Student: My target is a ribbon-helix-helix domain-containing protein from Alphaproteobacteria: MIRKHSVSLHGHRTSFSLEDDFYTELTRIADARDLSLAALIAEIDDARDGEINLSSAIRLFVLAEVKARR

The starting binder is a nanobody, numbered sequentially along its chain: QVQLVETGGGLVQAGGSLRLSCAASGSTAGVLVTGWFRQAPGKEREFVATITIVFGKLYYADSVKGRFTISRDNGKNMVYLQMHSLKPEDTAIYYCAASLGLKAKEPRYMNYWGQGTQVTVSS

Folding the sequences together gives this model.
């Protein structure tokens, strides 16, 4: 199921949509890195250079992290 | 465990060009940033150029922008630094580095380092 989420990044509210399994994995990654979910999303947003939308950047990041476990 | 090996260093005249290569081996799937740092005699290790793996964003130190180009072979464990218009001030040991995090510009964020390759630019 895809859900809309909202987060404050650098003082601005932004939203993104993620399927439940991606959101669960993003939360696990944040916990493993001792980051808040907002802090991890801010790092992804900074790293994506604005060339892809935030939801896609998050999905690609999660995919890369899951592949690294194997 | 990631092992990094640099090649391509050497002696070159000012104004010349050199291409450095970095081969990564071991478990590289978790690496998010890779690139190059350098250390001149008597100075601290400094950022040169890095690339983010997932998003492909490139970062350059101001002192090398326009002269150096970082590139990566997608699907391979190779990163390159093409250096042009070399100056005596570029003389340093050049290190390949890799990070498991997303921060790209400071040595303290790098988790793995190569042994370094000497670049010497003569006038």

How does it sit on the target?

Tutor: The modelling finds no reliable placement for it. All structures and binding effects here are predicted, not measured.

Student: For the first step, should K57R in the binder's CDR2 bind worse than the starting design?

Tutor: Yes, it is predicted to be worse. Neither version has a dependable pose, so contacts cannot say why.

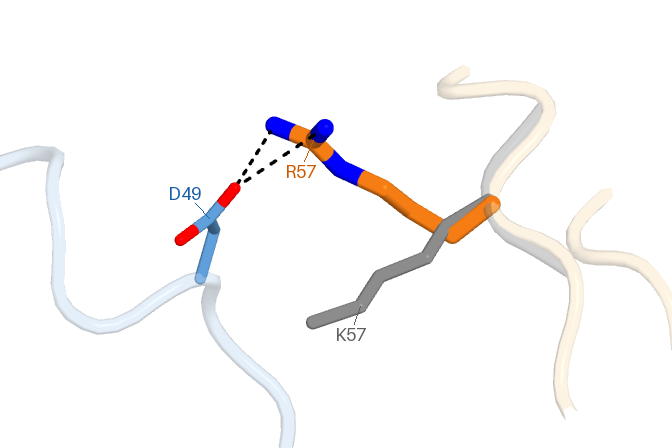
K57R near target D49, old binder overlaid on the new pose, with the old side chain gray, the new orange and target residues blue. Only one of the repeated predictions is pictured each time, with dashes for its possible hydrogen bonds; only those that persist from model to model count as bonds in the text.

Student: After G30P in CDR1, does binding go down?

Tutor: Yes, predicted binding falls. Proline restricts a backbone that glycine leaves flexible, but the placement is too uncertain to blame that.

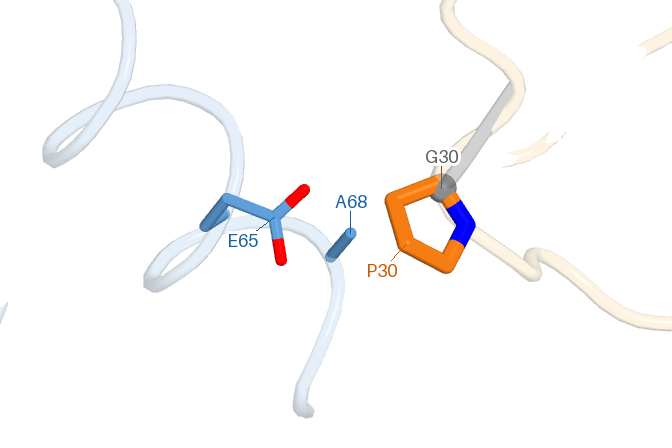
G30P with target E65 and A68.

Student: Characterise the outcome of F55S in CDR2.

Tutor: Impaired binding, as modelled. An aromatic ring gives way to a small polar group, again with no trustworthy interface to interpret.

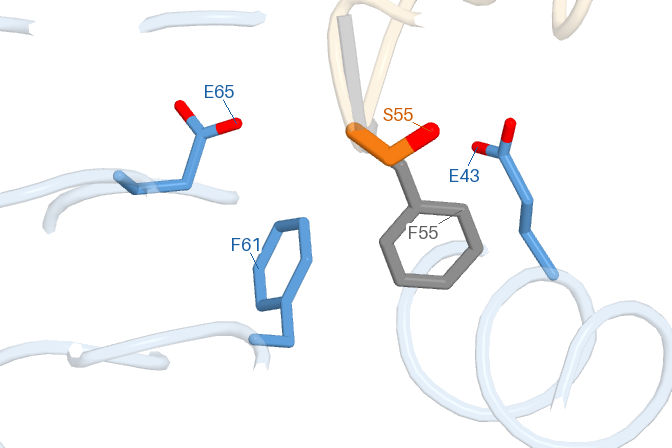
F55S with target E43, F61 and E65, old binder overlaid on the new pose.

Student: I only have budget for improvements. Does A29G in CDR1 qualify?

Tutor: It doesn't; computed binding drops. The mutation removes a methyl group, and the pose stays unresolved.

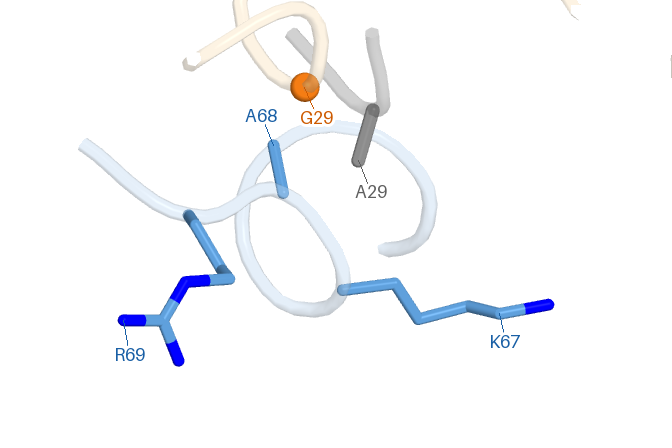
A29G with target K67, A68 and R69.

Student: Should G30D bind worse than the current lead?

Tutor: Yes, it is expected to. Adding a negative charge to CDR1 yields no credible pose either, so we still hold the starting design.

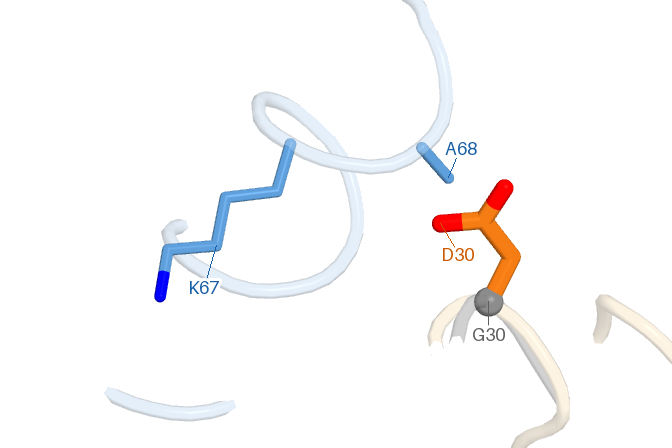
G30D with target K67 and A68, old binder overlaid on the new pose.

Student: Does binding go down with L32R, also in CDR1?

Tutor: No, predicted binding rises sharply, and this becomes the current lead. A well-defined pose appears, in which binder R32 forms a salt bridge with target E65, rests against A64 and hydrogen-bonds to its backbone. Leucine's side chain can make neither polar interaction, so these plausibly anchor the loop, despite the like charge of target R33 nearby.

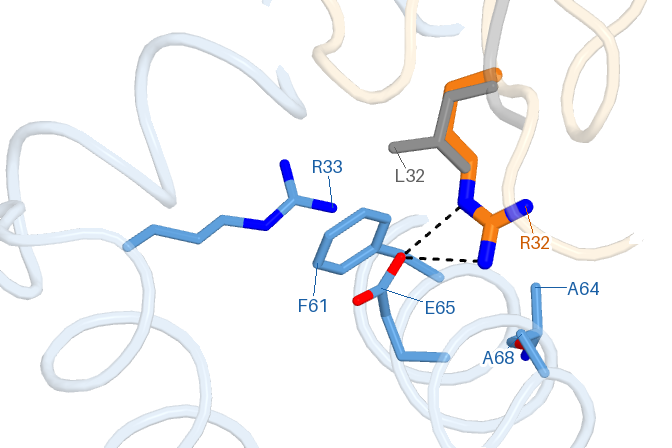
L32R with target R33, F61, A64, E65 and A68.

Student: How would you describe the effect of L102T in CDR3?

Tutor: Severely impaired binding in the prediction. Binder L102 lies against target E43, I44, A47 and F61, a largely hydrophobic helical surface. With threonine the pose becomes unreliable, probably because a shorter, more polar side chain covers that patch poorly.

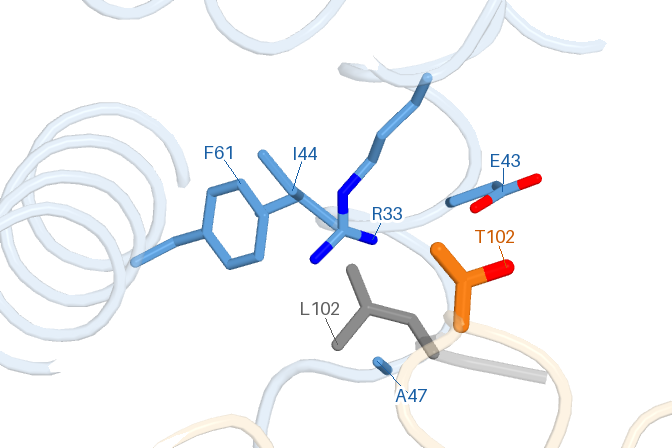
L102T with target E43, I44, A47 and F61, variant overlaid on the earlier pose.

Student: Does T52S + F55Y + K103N earn a place in my budget?

Tutor: No, modelled binding falls steeply and the pose is no longer certain. In the current lead, binder T52 grazes target A47, F55 nestles among I44, A47, R48, I52 and A57, and CDR3's K103 leans on E43. Tyrosine's hydroxyl may suit that mostly nonpolar site badly, but this step cannot separate the mutations.

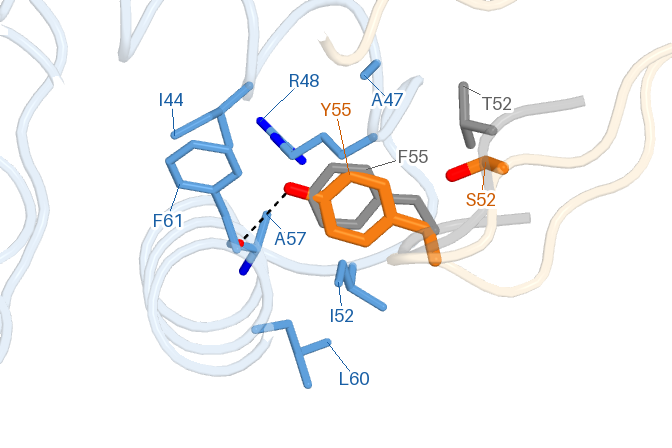
F55Y and T52S with target I44, A47, R48, I52 and A57.

Student: Should K57R bind worse than the current lead, now that R32 is present?

Tutor: Yes, far worse by prediction. Binder K57 hydrogen-bonds to the backbone of target D46, while the arginine variant has no settled placement. Arginine can donate such bonds too, so the contacts leave this unexplained.

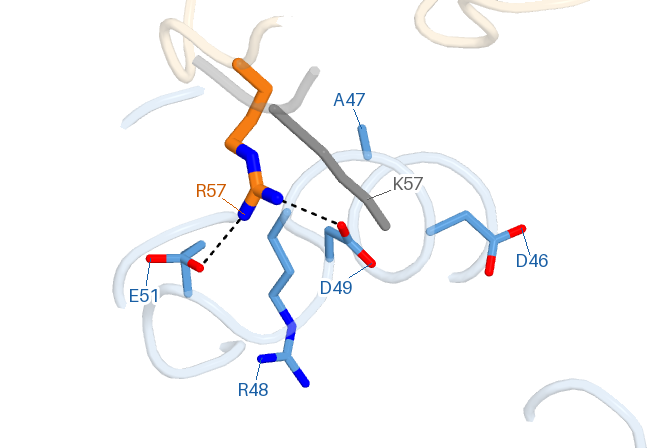
K57R with target D46, A47, R48 and D49.

Student: After T52V in CDR2, does binding fall?

Tutor: No, it is predicted to rise, and we carry V52 forward. Threonine only brushes target A47, whereas valine sits properly against it. Replacing a hydroxyl with a methyl keeps the branched shape and likely suits alanine's nonpolar side chain better.

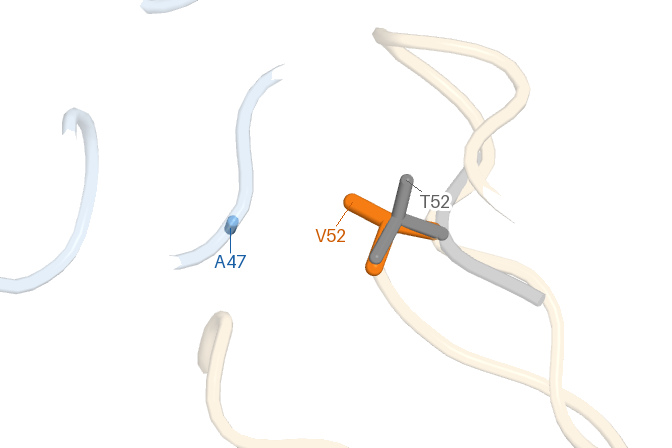
T52V with target A47.

Student: Characterise the outcome of F55Q + G101V + K103T.

Tutor: Greatly impaired computed binding, with no dependable pose. The mutations replace the ring at binder position 55, add bulk where G101 in CDR3 skims target R33, and shorten the side chain that meets E43. Any of these could be responsible.

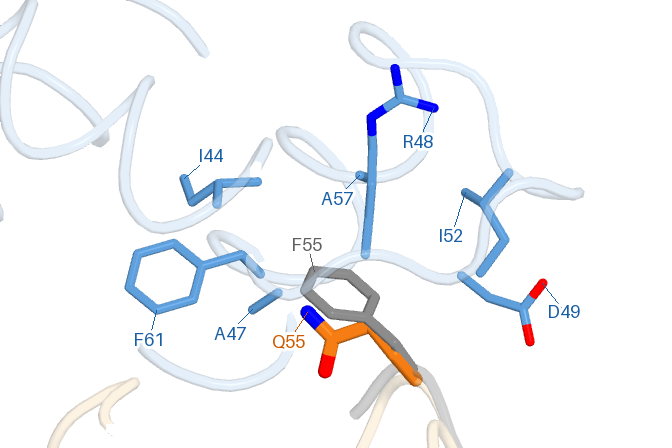
F55Q with target I44, A47, R48, I52 and A57, variant overlaid on the earlier pose.

Student: Does F55E alone qualify as an improvement?

Tutor: It doesn't; predicted binding plunges and the placement becomes doubtful. This step isolates binder F55, whose ring fits between target helix residues I44, A47 and A57 and loop residues R48 and I52. Glutamate presumably gives up that hydrophobic contact and is costly to bury, even near R48.

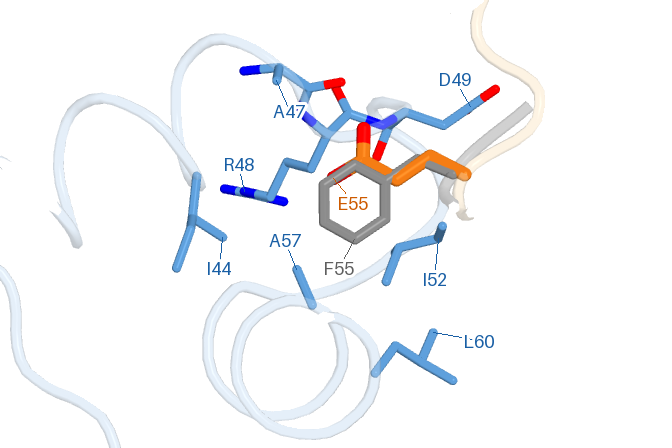
F55E with target I44, A47, R48, I52 and A57, variant overlaid on the earlier pose.

Student: Should G30R bind worse than the current lead?

Tutor: No, it is expected to bind better, so R30 stays. Glycine and arginine both make only glancing contact with target A68, which doesn't explain the gain. Proline and aspartate were tried here before a stable pose emerged, so they are poor comparisons.

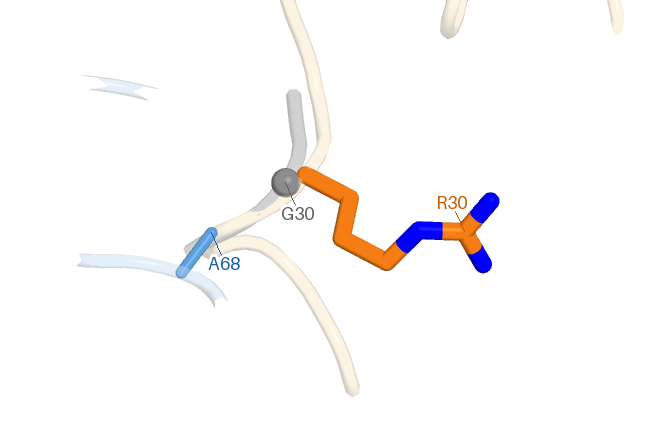
G30R with target A68.

Student: Does L102S bring binding down?

Tutor: Yes, a long way in the model, and no clear pose remains. Like threonine, serine is small and polar. Together they suggest that the patch around target I44 and F61 needs leucine's hydrophobic bulk.

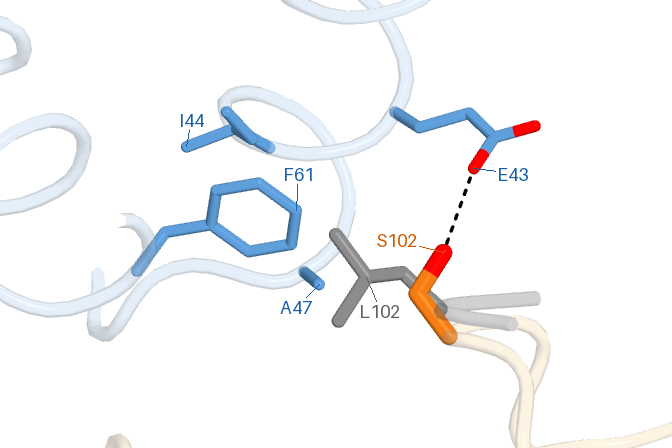
L102S with target E43, I44, A47 and F61.

Student: What is the outcome of A29L + K57R + L100Y?

Tutor: Improved predicted binding, and all three join the current lead. Binder K57 only lightly touches target D46 through D49 by this point, whereas R57 hydrogen-bonds to the backbone of D46 and R48. L29 rests on target A68 as alanine does, and Y100 in CDR3 keeps leucine's backbone hydrogen bond to target R33.

The new bonds may help, but K57R alone scores worse in both earlier backgrounds. Its effect may depend on its neighbours, or the other mutations may supply the gain.

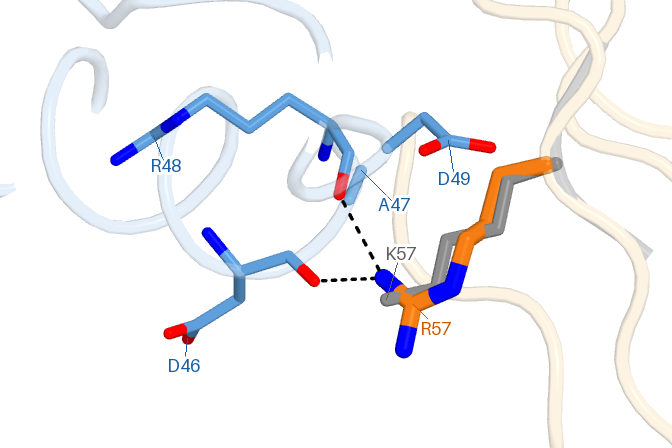
K57R with target D46, A47, R48 and D49.

Student: Is V54M in CDR2 worth my budget?

Tutor: No, computed binding declines. Binder V54 sits against target L60, and methionine extends to F61 as well. Meanwhile binder L102 gains contact with target A47, but F55 loses I44. The longer side chain may disturb the ring's fit, so extra contacts need not mean a better interface.

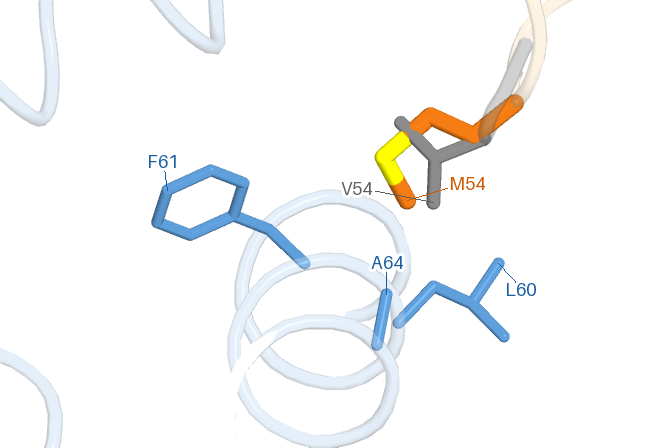
V54M with target L60, F61 and A64.

Student: Should R32K bind worse than the current lead?

Tutor: Yes, the prediction is worse, so arginine stays. Lysine keeps the salt bridge to target E65, lies against that residue and remains near R33. However, it loses both the contact with A64 and the hydrogen bond to its backbone. Charge alone seems insufficient; arginine's broad guanidinium group can serve several partners at once.

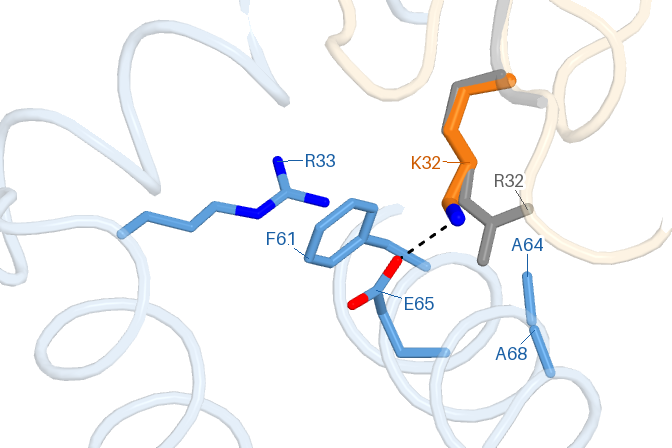
R32K with target R33, F61, A64, E65 and A68.

Student: Which design comes out best overall?

Tutor: The one carrying A29L + G30R + L32R + T52V + K57R + L100Y. It has a confidently modelled interface and is predicted to bind far better than the starting design.

Its sequence is: QVQLVETGGGLVQAGGSLRLSCAASGSTLRVRVTGWFRQAPGKEREFVATIVIVFGRLYYADSVKGRFTISRDNGKNMVYLQMHSLKPEDTAIYYCAASYGLKAKEPRYMNYWGQGTQVTVSS

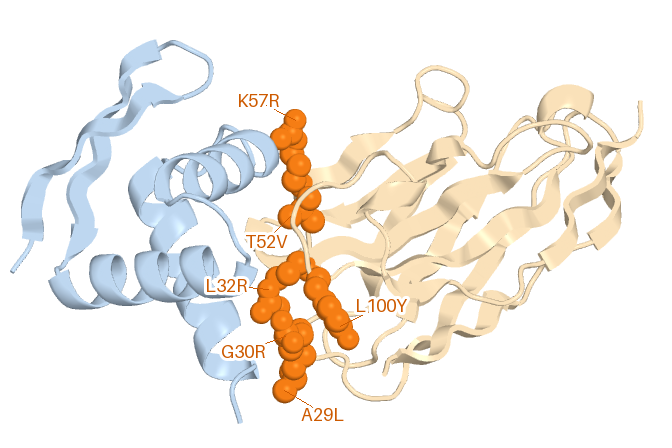
The final complex, with the target pale blue, the binder pale orange and side chains that differ from the start as orange spheres.

Student: What does this target want from a binder?

Tutor: The predictions favor a hydrophobic core with polar anchors around it. Binder F55 fills the site around target I44, A47, I52 and A57, while L102 covers I44 and F61. Compact valines at binder positions 52 and 54 meet target A47 and L60.

Among the anchors, arginine at binder position 32 has the strongest support, engaging target E65 and the A64 backbone. Binder R57 and Y59 hydrogen-bond to the target backbone around D46, and K103 rests on E43, though their separate contributions are unknown. R30 is favored for unclear reasons, and L29, R57 and Y100 only as a set.

The predictions argue against polar or charged replacements for binder F55, small polar residues at 102, methionine at 54 and lysine at 32. Even a conservative mutation such as K57R needs judging in the design that will carry it.